Designing a minibinder for an ArsR family regulator

A tyrosine, set in a helix just ahead of two cysteines, is the only aromatic residue in this binding site, which otherwise offers mostly leucines, glutamates, glutamines and prolines. The target is a DNA-binding transcriptional regulator of the ArsR family from Thermomonosporaceae, possibly one domain of the full protein, and the binder is a helical protein of 74 residues.

Target sequence: MPDQATGGPREAAQLGCGAAVEPPSEKLREFLKGLASEQRQQMLELFAGGVELTVGTVAERLGIGQSNASQQLALLRRGGLLTSRKDGKQVRYRVDTLAVERSLTELQNYLRTCCPPSDTGDG

Starting binder: VTREEIVRTLREHLGSSVERMIDNLRRQFGISPAAALTALLLLMKYQAESEEDKRIARRNIRDLIANGFSAELQ

Predicted structure:
């Protein structure tokens, strides 16, 4: 048991300060990296309301090449922001609501640990 | 809409630690301040208990995108 009071006041201080800090998960990291582009942010707004869009429609609406749109959509899928399904010969993307919710829950937990609100005390 | 106005909105809904949250996200994940703001606005929307707060978060995301991350660079 490493907690025996060998350090006394030092050990108590360690228990009371950053001992519960959790490192960020790789999934949370991929999520945030997916968000880290102005172009991908604009692209995500096209999917508001739960719509499904093809690569071609995304490219057209943003005025970008289809190869660029395909690459950016794949980055959003890797980050858990979008998911895709095959629809005949086309691939359709939509928001991956469950993966987004999991990433946001992880973000909340991470921020609560690293950056607690000033009024989060138990009492 | 300015960065400071968005930060004020986030502070009202996520608490006084928002600026530290932004700095931590930038350092730990290597993302821009604008991406950090977007992530926090998404979190605000996800946590919102009222439709009004969800609408506020959504509007601020659109304004941040419409003004471009370039407002951050200026």
């Amino acid at each position: 048991m490493p907690d025996q009071a060998t350090g006394g006041p030092r050990e108590a201080a360690q228990l009371g300060c950053g001992a519960a800090v959790e490192p960020p998960s790789e999934k949370l990291r991929e999520f945030l990296k997916g968000l880290a582009s102005e172009q991908r942010q604009q692209m995500l707004e096209l999917f508001a309301g739960g719509v499904e869009l093809t690569v071609g429609t995304v490219a057209e609406r943003l005025g970008i090449g289809q190869s660029n749109a395909s690459q950016q959509l794949a980055l959003l899928r890797r980050g858990g922001l979008l998911t895709s399904r095959k629809d005949g010969k086309q691939v359709r993307y939509r928001v991956d609501t469950l993966a987004v919710e999991r990433s946001l829950t992880e973000l909340q937990n991470y921020l609560r640990t690293c950056c607690p609100p000033s009024d989060t005390g138990d009492g | 809409v300015t960065r400071e106005e968005i930060v004020r909105t986030l502070r009202e809904h996520l608490g006084s630690s928002v600026e530290r949250m932004i700095d931590n996200l930038r350092r730990q994940f290597g993302i821009s301040p604008a991406a950090a703001l977007t992530a926090l606005l998404l979190l605000m929307k996800y946590q919102a208990e009222s439709e009004e707060d969800k609408r506020i978060a959504r509007r601020n995301i659109r304004d941040l995108i419409a003004n471009g991350f370039s407002a951050e660079l200026q």

All structures and outcomes here are computed, and none comes from an experiment. Each design makes a few swaps in the working design, the best binder so far, and is compared with it. Target residues are always marked as such; all others are the binder's.

1. Q: What does S17E+G68A do to the starting binder? A: It is predicted to be advantageous. Loop residue S17 touches target C115 and hydrogen-bonds to the backbone of target C115 and P116; the longer glutamate instead lies along target P116 and P117 and bonds to the backbone of target S118. In helix 4, A68 meets target E38, which glycine only grazes, while F69 loses target E38 and Q41. Alanine may also steady the helix, but neither swap can be credited alone. This becomes the working design.

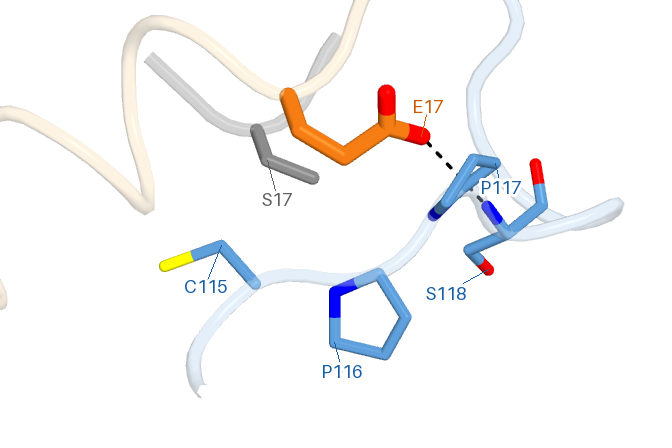
S17E beside target C115, P116, P117 and S118, with the old side chain gray, the new one orange and target residues blue. Only one of the repeated predictions is pictured each time, with dashes for its possible hydrogen bonds; only those that persist from model to model count as bonds in the text.

2. Q: How does R11Q+L43K+R62Y fare? A: The prediction is severe damage, with no reliable placement of the binder. R11 has no steady target contact and R62 only brushes target E45, but L43 in helix 3 rests against target L104, L107 and Q108. Putting a charge among those leucines is a plausible cause. The working design stays.

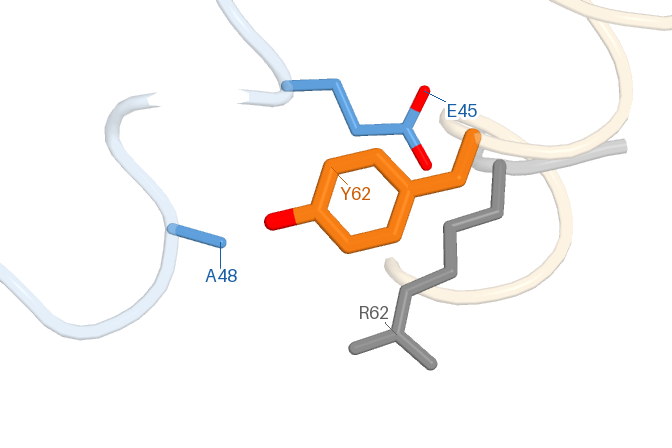
R62Y near target E45 and A48, laid onto the earlier pose.

3. Q: What comes of E17S+Q28E+Y46K? A: This set is predicted to be advantageous. Restoring S17 brings back its original contacts, and E28 keeps the backbone hydrogen bond to target R29. In helix 3, Y46 lies against target E101 and L104, whereas K46 forms a salt bridge with target E101 and touches target L104 and T105. L43 loses target L107. Better charge matching may explain the gain, and all three swaps carry forward.

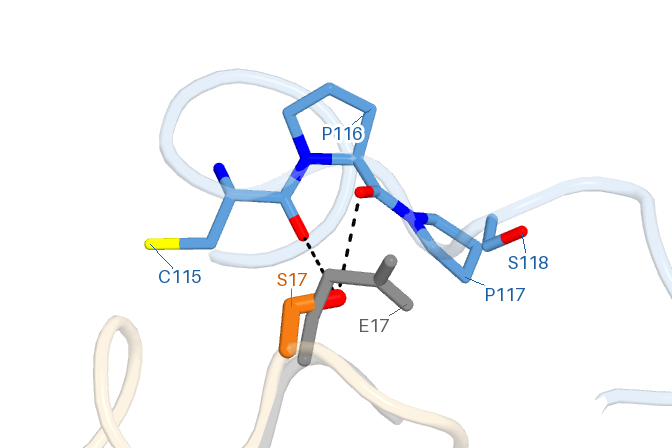
E17S beside target C115, P116, P117 and S118.

4. Q: What is the effect of L40E+R62T? A: It is predicted to be severely damaging, and no convincing complex forms. L40 in helix 3 only skims target L111, so it may matter more to the binder's own fold. R62 in helix 4 now has a salt bridge with target E45, which threonine cannot make. Either loss could contribute, and both swaps are dropped.

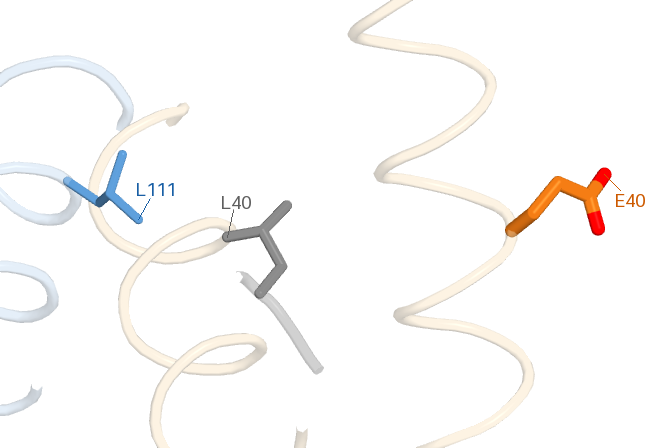
L40E near target L111, laid onto the earlier pose.

5. Q: How does helix 4 take F69Y+L73H? A: The pair is predicted to be advantageous. F69 leans on target E38; Y69 leans on target Q42, and A68 regains target E38. Position 73 has no steady target contact either way. Both swaps add polarity, which may suit this polar edge of the site, although no new hydrogen bond appears. This is the new working design.

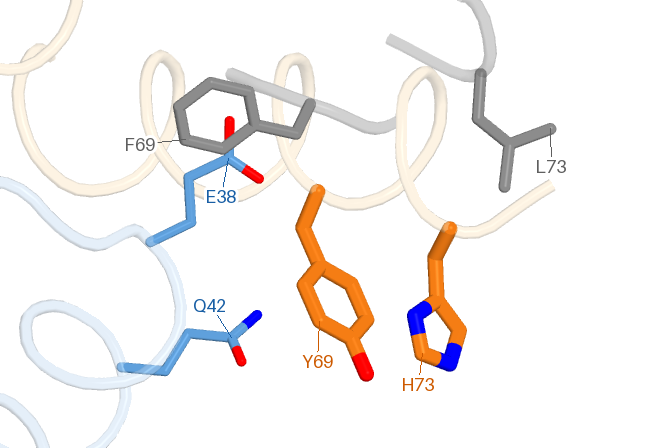
F69Y+L73H with target E38 and Q42, the old binder laid onto the new pose.

6. Q: What happens with L25R+A68R? A: Severe damage is predicted, and the binder finds no dependable position. L25 in helix 2 makes a nonpolar contact with target L111, a partner that offers nothing to arginine's charge. R68 could in principle pair with target E38, but it is far bulkier than the alanine resting there. Neither is kept.

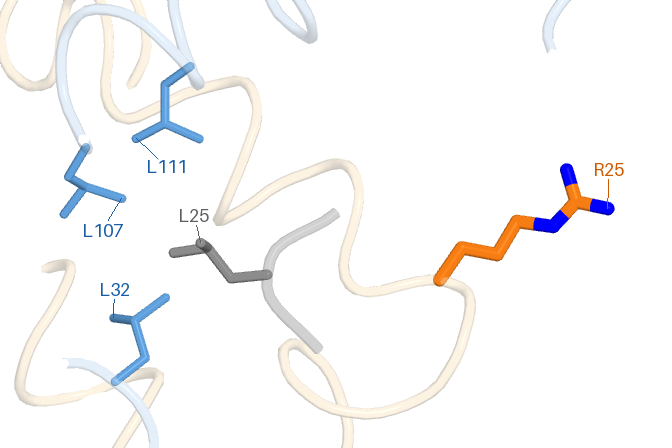
L25R with target L32, L107 and L111, laid onto the earlier pose.

7. Q: What does T38S+L42P+L43F do in helix 3? A: It is predicted to be severely damaging, leaving the binding mode unresolved. In the working design, T38 hydrogen-bonds to target Q41, L42 touches target L35 and L104, and L43 touches target L104 and Q108. Proline is the leading suspect, since it both removes a leucine and interrupts the helix's backbone hydrogen bonds. The set is discarded.

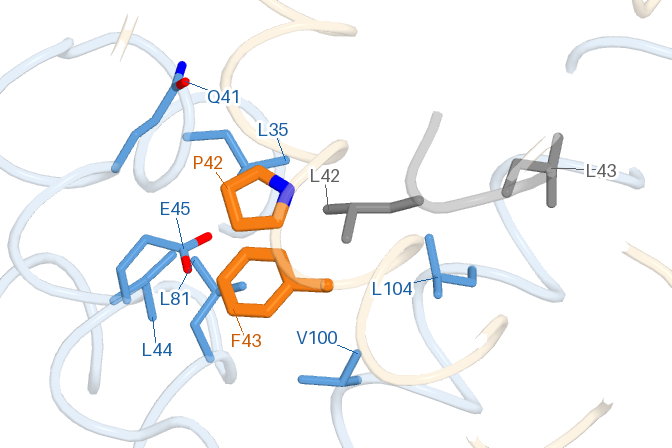
L42P+L43F with target L35, Q41, L44, E45, L81, V100 and L104, laid onto the earlier pose.

8. Q: Where does R11E+P33R lead? A: These swaps are predicted to be tolerated, with no real change. Neither position 11 in helix 1 nor position 33 in helix 3 holds a target contact, before or after, which probably explains why new charges matter so little. The working design stands.

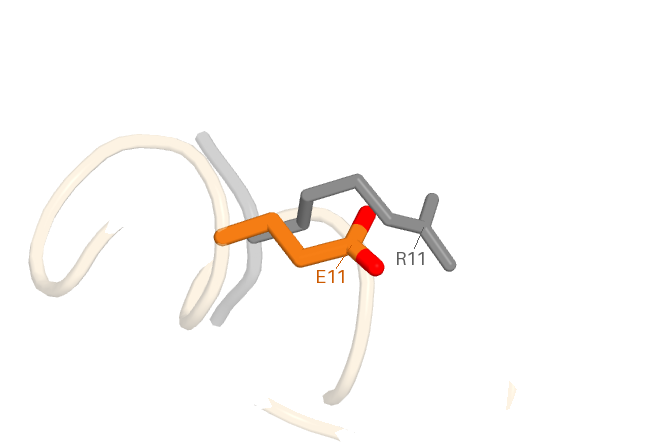
R11E, with no target residue close enough to be drawn.

9. Q: What follows from I31L+E72I? A: The pair is predicted to be tolerated. Loop residue I31 touches target A36, and leucine reaches target L32 as well. In helix 4, I72 gives up glutamate's faint contact with target E38. These small shifts bring no net gain, so neither is adopted.

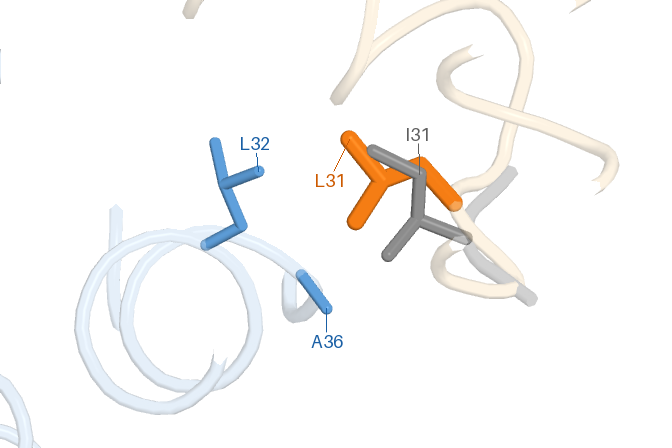
I31L beside target L32 and A36.

10. Q: How does S16A+M21I+K46E compare? A: It is predicted to be severely damaging. A16 loses a marginal contact with target S118, and I21 keeps methionine's partners, target L111 and C115. S17 slips off target C115, while Q47 gains a hydrogen bond to target Q108. K46 shows no steady salt bridge in the current working design, but E46 puts a negative charge beside target E101, so repulsion is the likeliest explanation. The swaps are set aside.

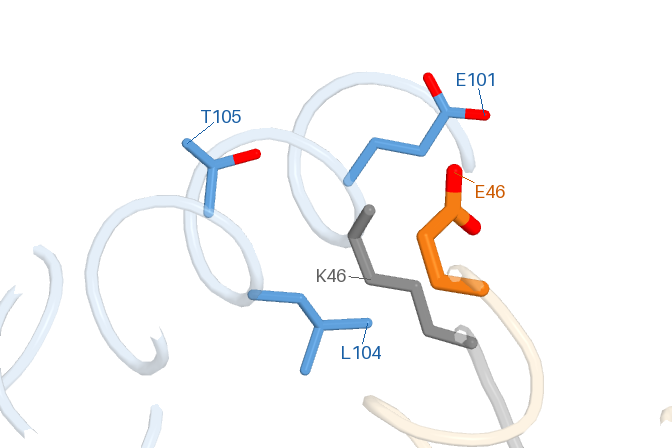
K46E with target E101, L104 and T105.

11. Q: What about R20I+M21L+T38H? A: The trio is predicted to be tolerated. In helix 2, R20 lies against target C115 and bonds to the backbone of target P116, whereas I20 hardly reaches target C115, and S17 loses its side-on contact there. L21 keeps target L111 and C115. H38 gives up the hydrogen bond to target Q41 but still touches it and adds target L35. With E28 gaining target P24 and I61 gaining target E45, gains may offset losses. The working design remains.

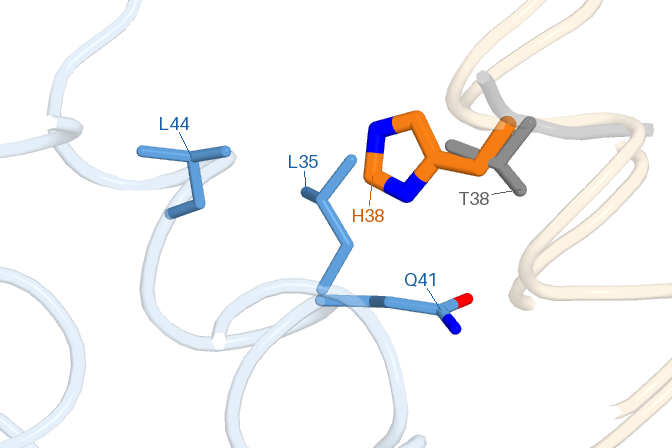
T38H with target L35, Q41 and L44.

12. Q: What results from R20L+A35Y+A39M? A: The predicted effect is severely damaging. L20 keeps target C115 but loses the bond to target P116. In helix 3, A35 touches only target A36, while Y35 touches and bonds to the backbone of target L32, L35 and A36. M39 presses on target L32 and L35, which alanine merely grazes. L43 gains target L107, but I31 loses target A36 and T38 loses target Q41. The added bulk may pry neighbouring contacts apart. Nothing carries forward.

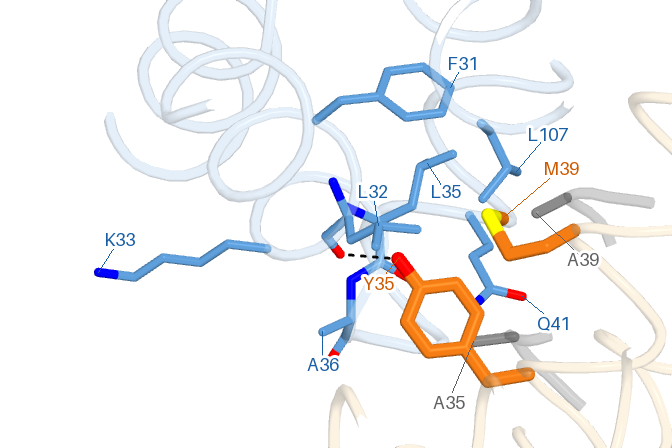
A35Y+A39M with target F31, L32, K33, L35, A36, Q41 and L107.

13. Q: How does the binder respond to F29Y+K46Y+Y69Q? A: The swaps are predicted to be severely damaging, and no credible complex emerges. F29 in helix 2 nestles among target P24, R29, L32 and Y110, where an added hydroxyl may lack room or a partner. Y69's ring against target Q42 also goes. Y46 gives up lysine's charge, though it is compatible with the earliest modelled complexes. All three are dropped.

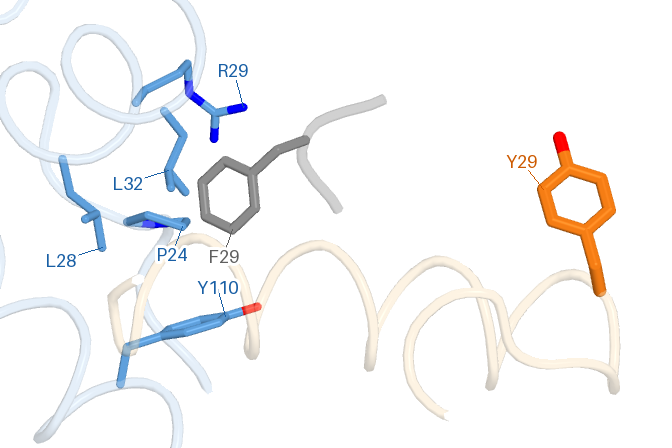
F29Y with target P24, L28, R29, L32 and Y110, laid onto the earlier pose.

14. Q: What does M21L+I65T bring? A: It is predicted to be damaging, plainly though not severely. Both positions keep their partners: target L111 and C115 for L21, and target Q41 and Q42 for T65 in helix 4. However, S17, T38 and Y69 lose their snug fit with target C115, Q41 and Q42 respectively, while L43 gains target L107. M21L also appears in the tolerated design 11, so suspicion falls on the smaller, more polar threonine. The working design holds.

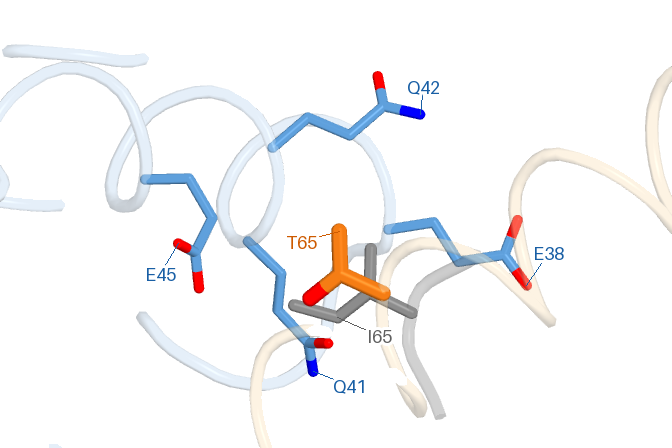
I65T with target E38, Q41, Q42 and E45.

15. Q: How does S17L+I65N+A68K turn out? A: The prediction is severe damage, with no trustworthy bound arrangement. Leucine lacks the hydroxyl of S17, which bonds to the backbone of target C115. Asparagine replaces the nonpolar surface that I65 presents to target Q41 and Q42, and lysine may crowd target E38. The causes cannot be separated, and none of the swaps stays.

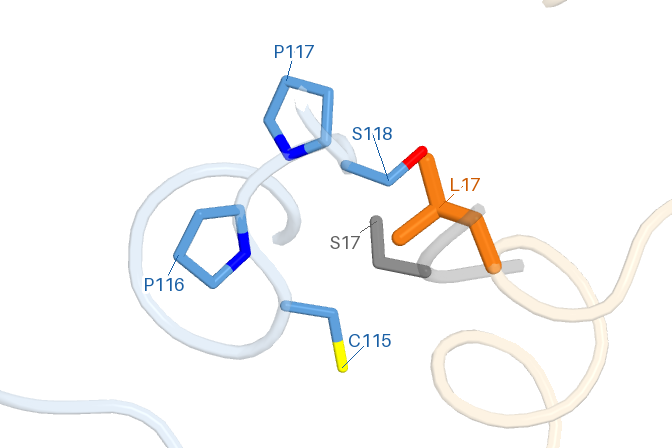
S17L beside target C115, P116, P117 and S118.

16. Q: And L25K+I65N? A: This pair is predicted to be severely damaging, again without a settled complex. Polar side chains replace both L25 against target L111 and I65 against target Q41 and Q42. The result echoes designs 6 and 15 and suggests that one or both positions need to stay nonpolar. The working design is unchanged.

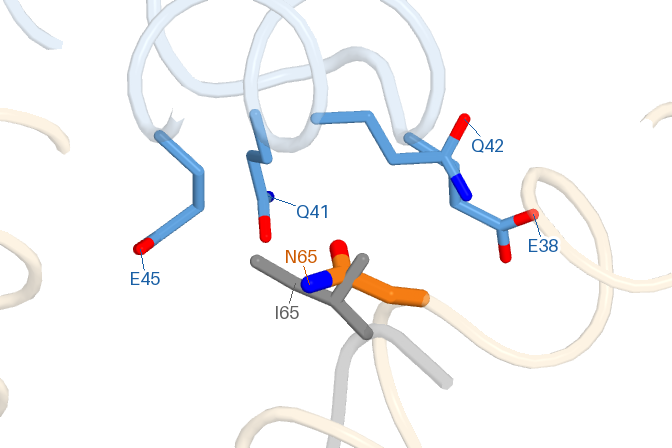
I65N with target E38, Q41, Q42 and E45, laid onto the earlier pose.

17. Q: What is the outcome of R20L+T38K? A: It is predicted to be severely damaging. L20 loses the bond to target P116, and K38 touches target L35 and Q41 without threonine's hydrogen bond. Design 11 tolerates losing both bonds, so that alone is a poor explanation. Here I65 also loses target Q41 and Q42, and S17 slips from target C115; the long, charged lysine may displace helix 4. The pair is discarded.

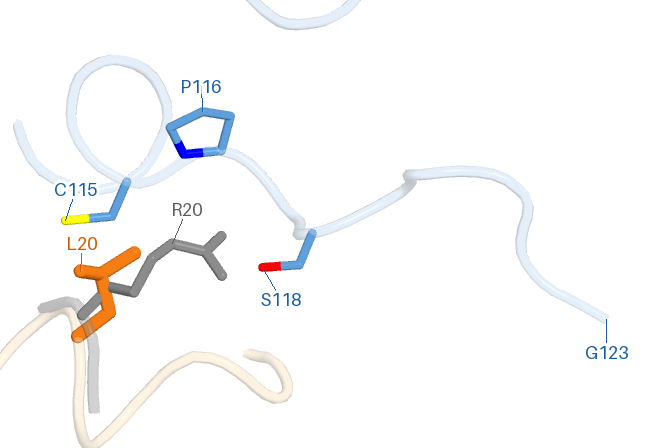
R20L with target C115, P116, S118 and G123.

18. Q: What does T38D+A39F+I65V do? A: Severe damage is predicted, and the binder's placement becomes uncertain. Aspartate brings a charge to T38's spot beside target Q41, and valine shortens I65. A39 sits just within reach of target L32, L35, L104 and L107, so phenylalanine may overfill that space, as methionine may in design 12. None is retained.

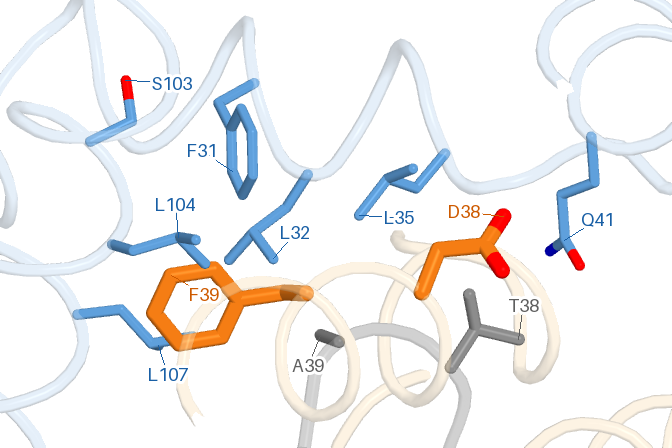
T38D+A39F with target F31, L32, L35, Q41, S103, L104 and L107, laid onto the earlier pose.

19. Q: How does N24Y+Q47I perform? A: It is predicted to be severely damaging. N24 in helix 2 lies against target Y110 and hydrogen-bonds to it. Y24 turns to target C114 and C115 instead, and S17 loses its close fit with target C115. Position 47 in helix 3 only brushes target Q108 either way, so losing target Y110 is the more likely cause. The working design stays.

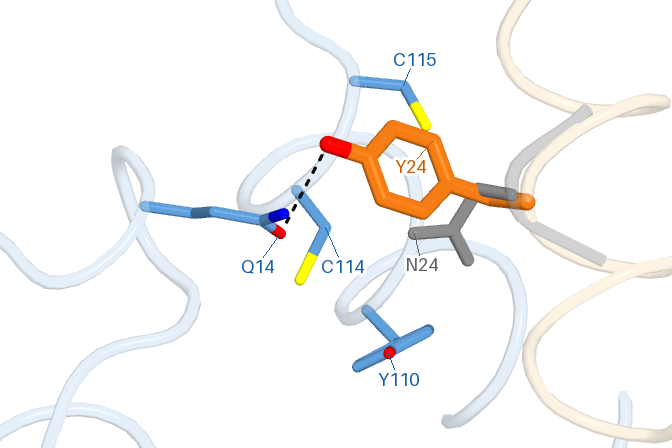
N24Y with target Q14, Y110, C114 and C115.

The best binder overall is design 5, which carries Q28E+Y46K+G68A+F69Y+L73H relative to the start. It is predicted to be far better than the starting binder, with a confidently modelled interface.

Final binder: VTREEIVRTLREHLGSSVERMIDNLRREFGISPAAALTALLLLMKKQAESEEDKRIARRNIRDLIANAYSAEHQ

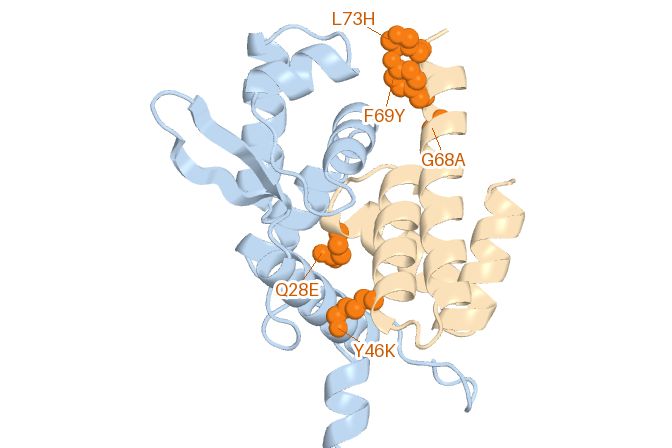
The final complex, with the target pale blue, the binder pale orange and side chains that differ from the start as orange spheres.

What does this target want from a binder? Because swaps come in groups, the lessons are inferences. The predictions favor a nonpolar centre, with M21 and L25 against target L111, F29 against target L32 and Y110, and L42 and L43 against target L104. Small residues appear to suit positions 35 and 39 beside it.

Around that centre, they favor N24 hydrogen-bonded to target Y110, S17 and R20 along the loop at target C115 and P116, and lysine at 46 near target E101. On the polar side, they favor threonine or histidine at 38 against target Q41, isoleucine at 65 against target Q41 and Q42, alanine at 68 against target E38, and tyrosine at 69 against target Q42.

They disfavor charges at 25, 38, 40 and 43, an acid at 46, proline at 42, bulk at 24, 35, 39 and 68, and smaller or polar replacements for I65. Positions 11, 33 and 72, which make little or no contact, appear freer to vary.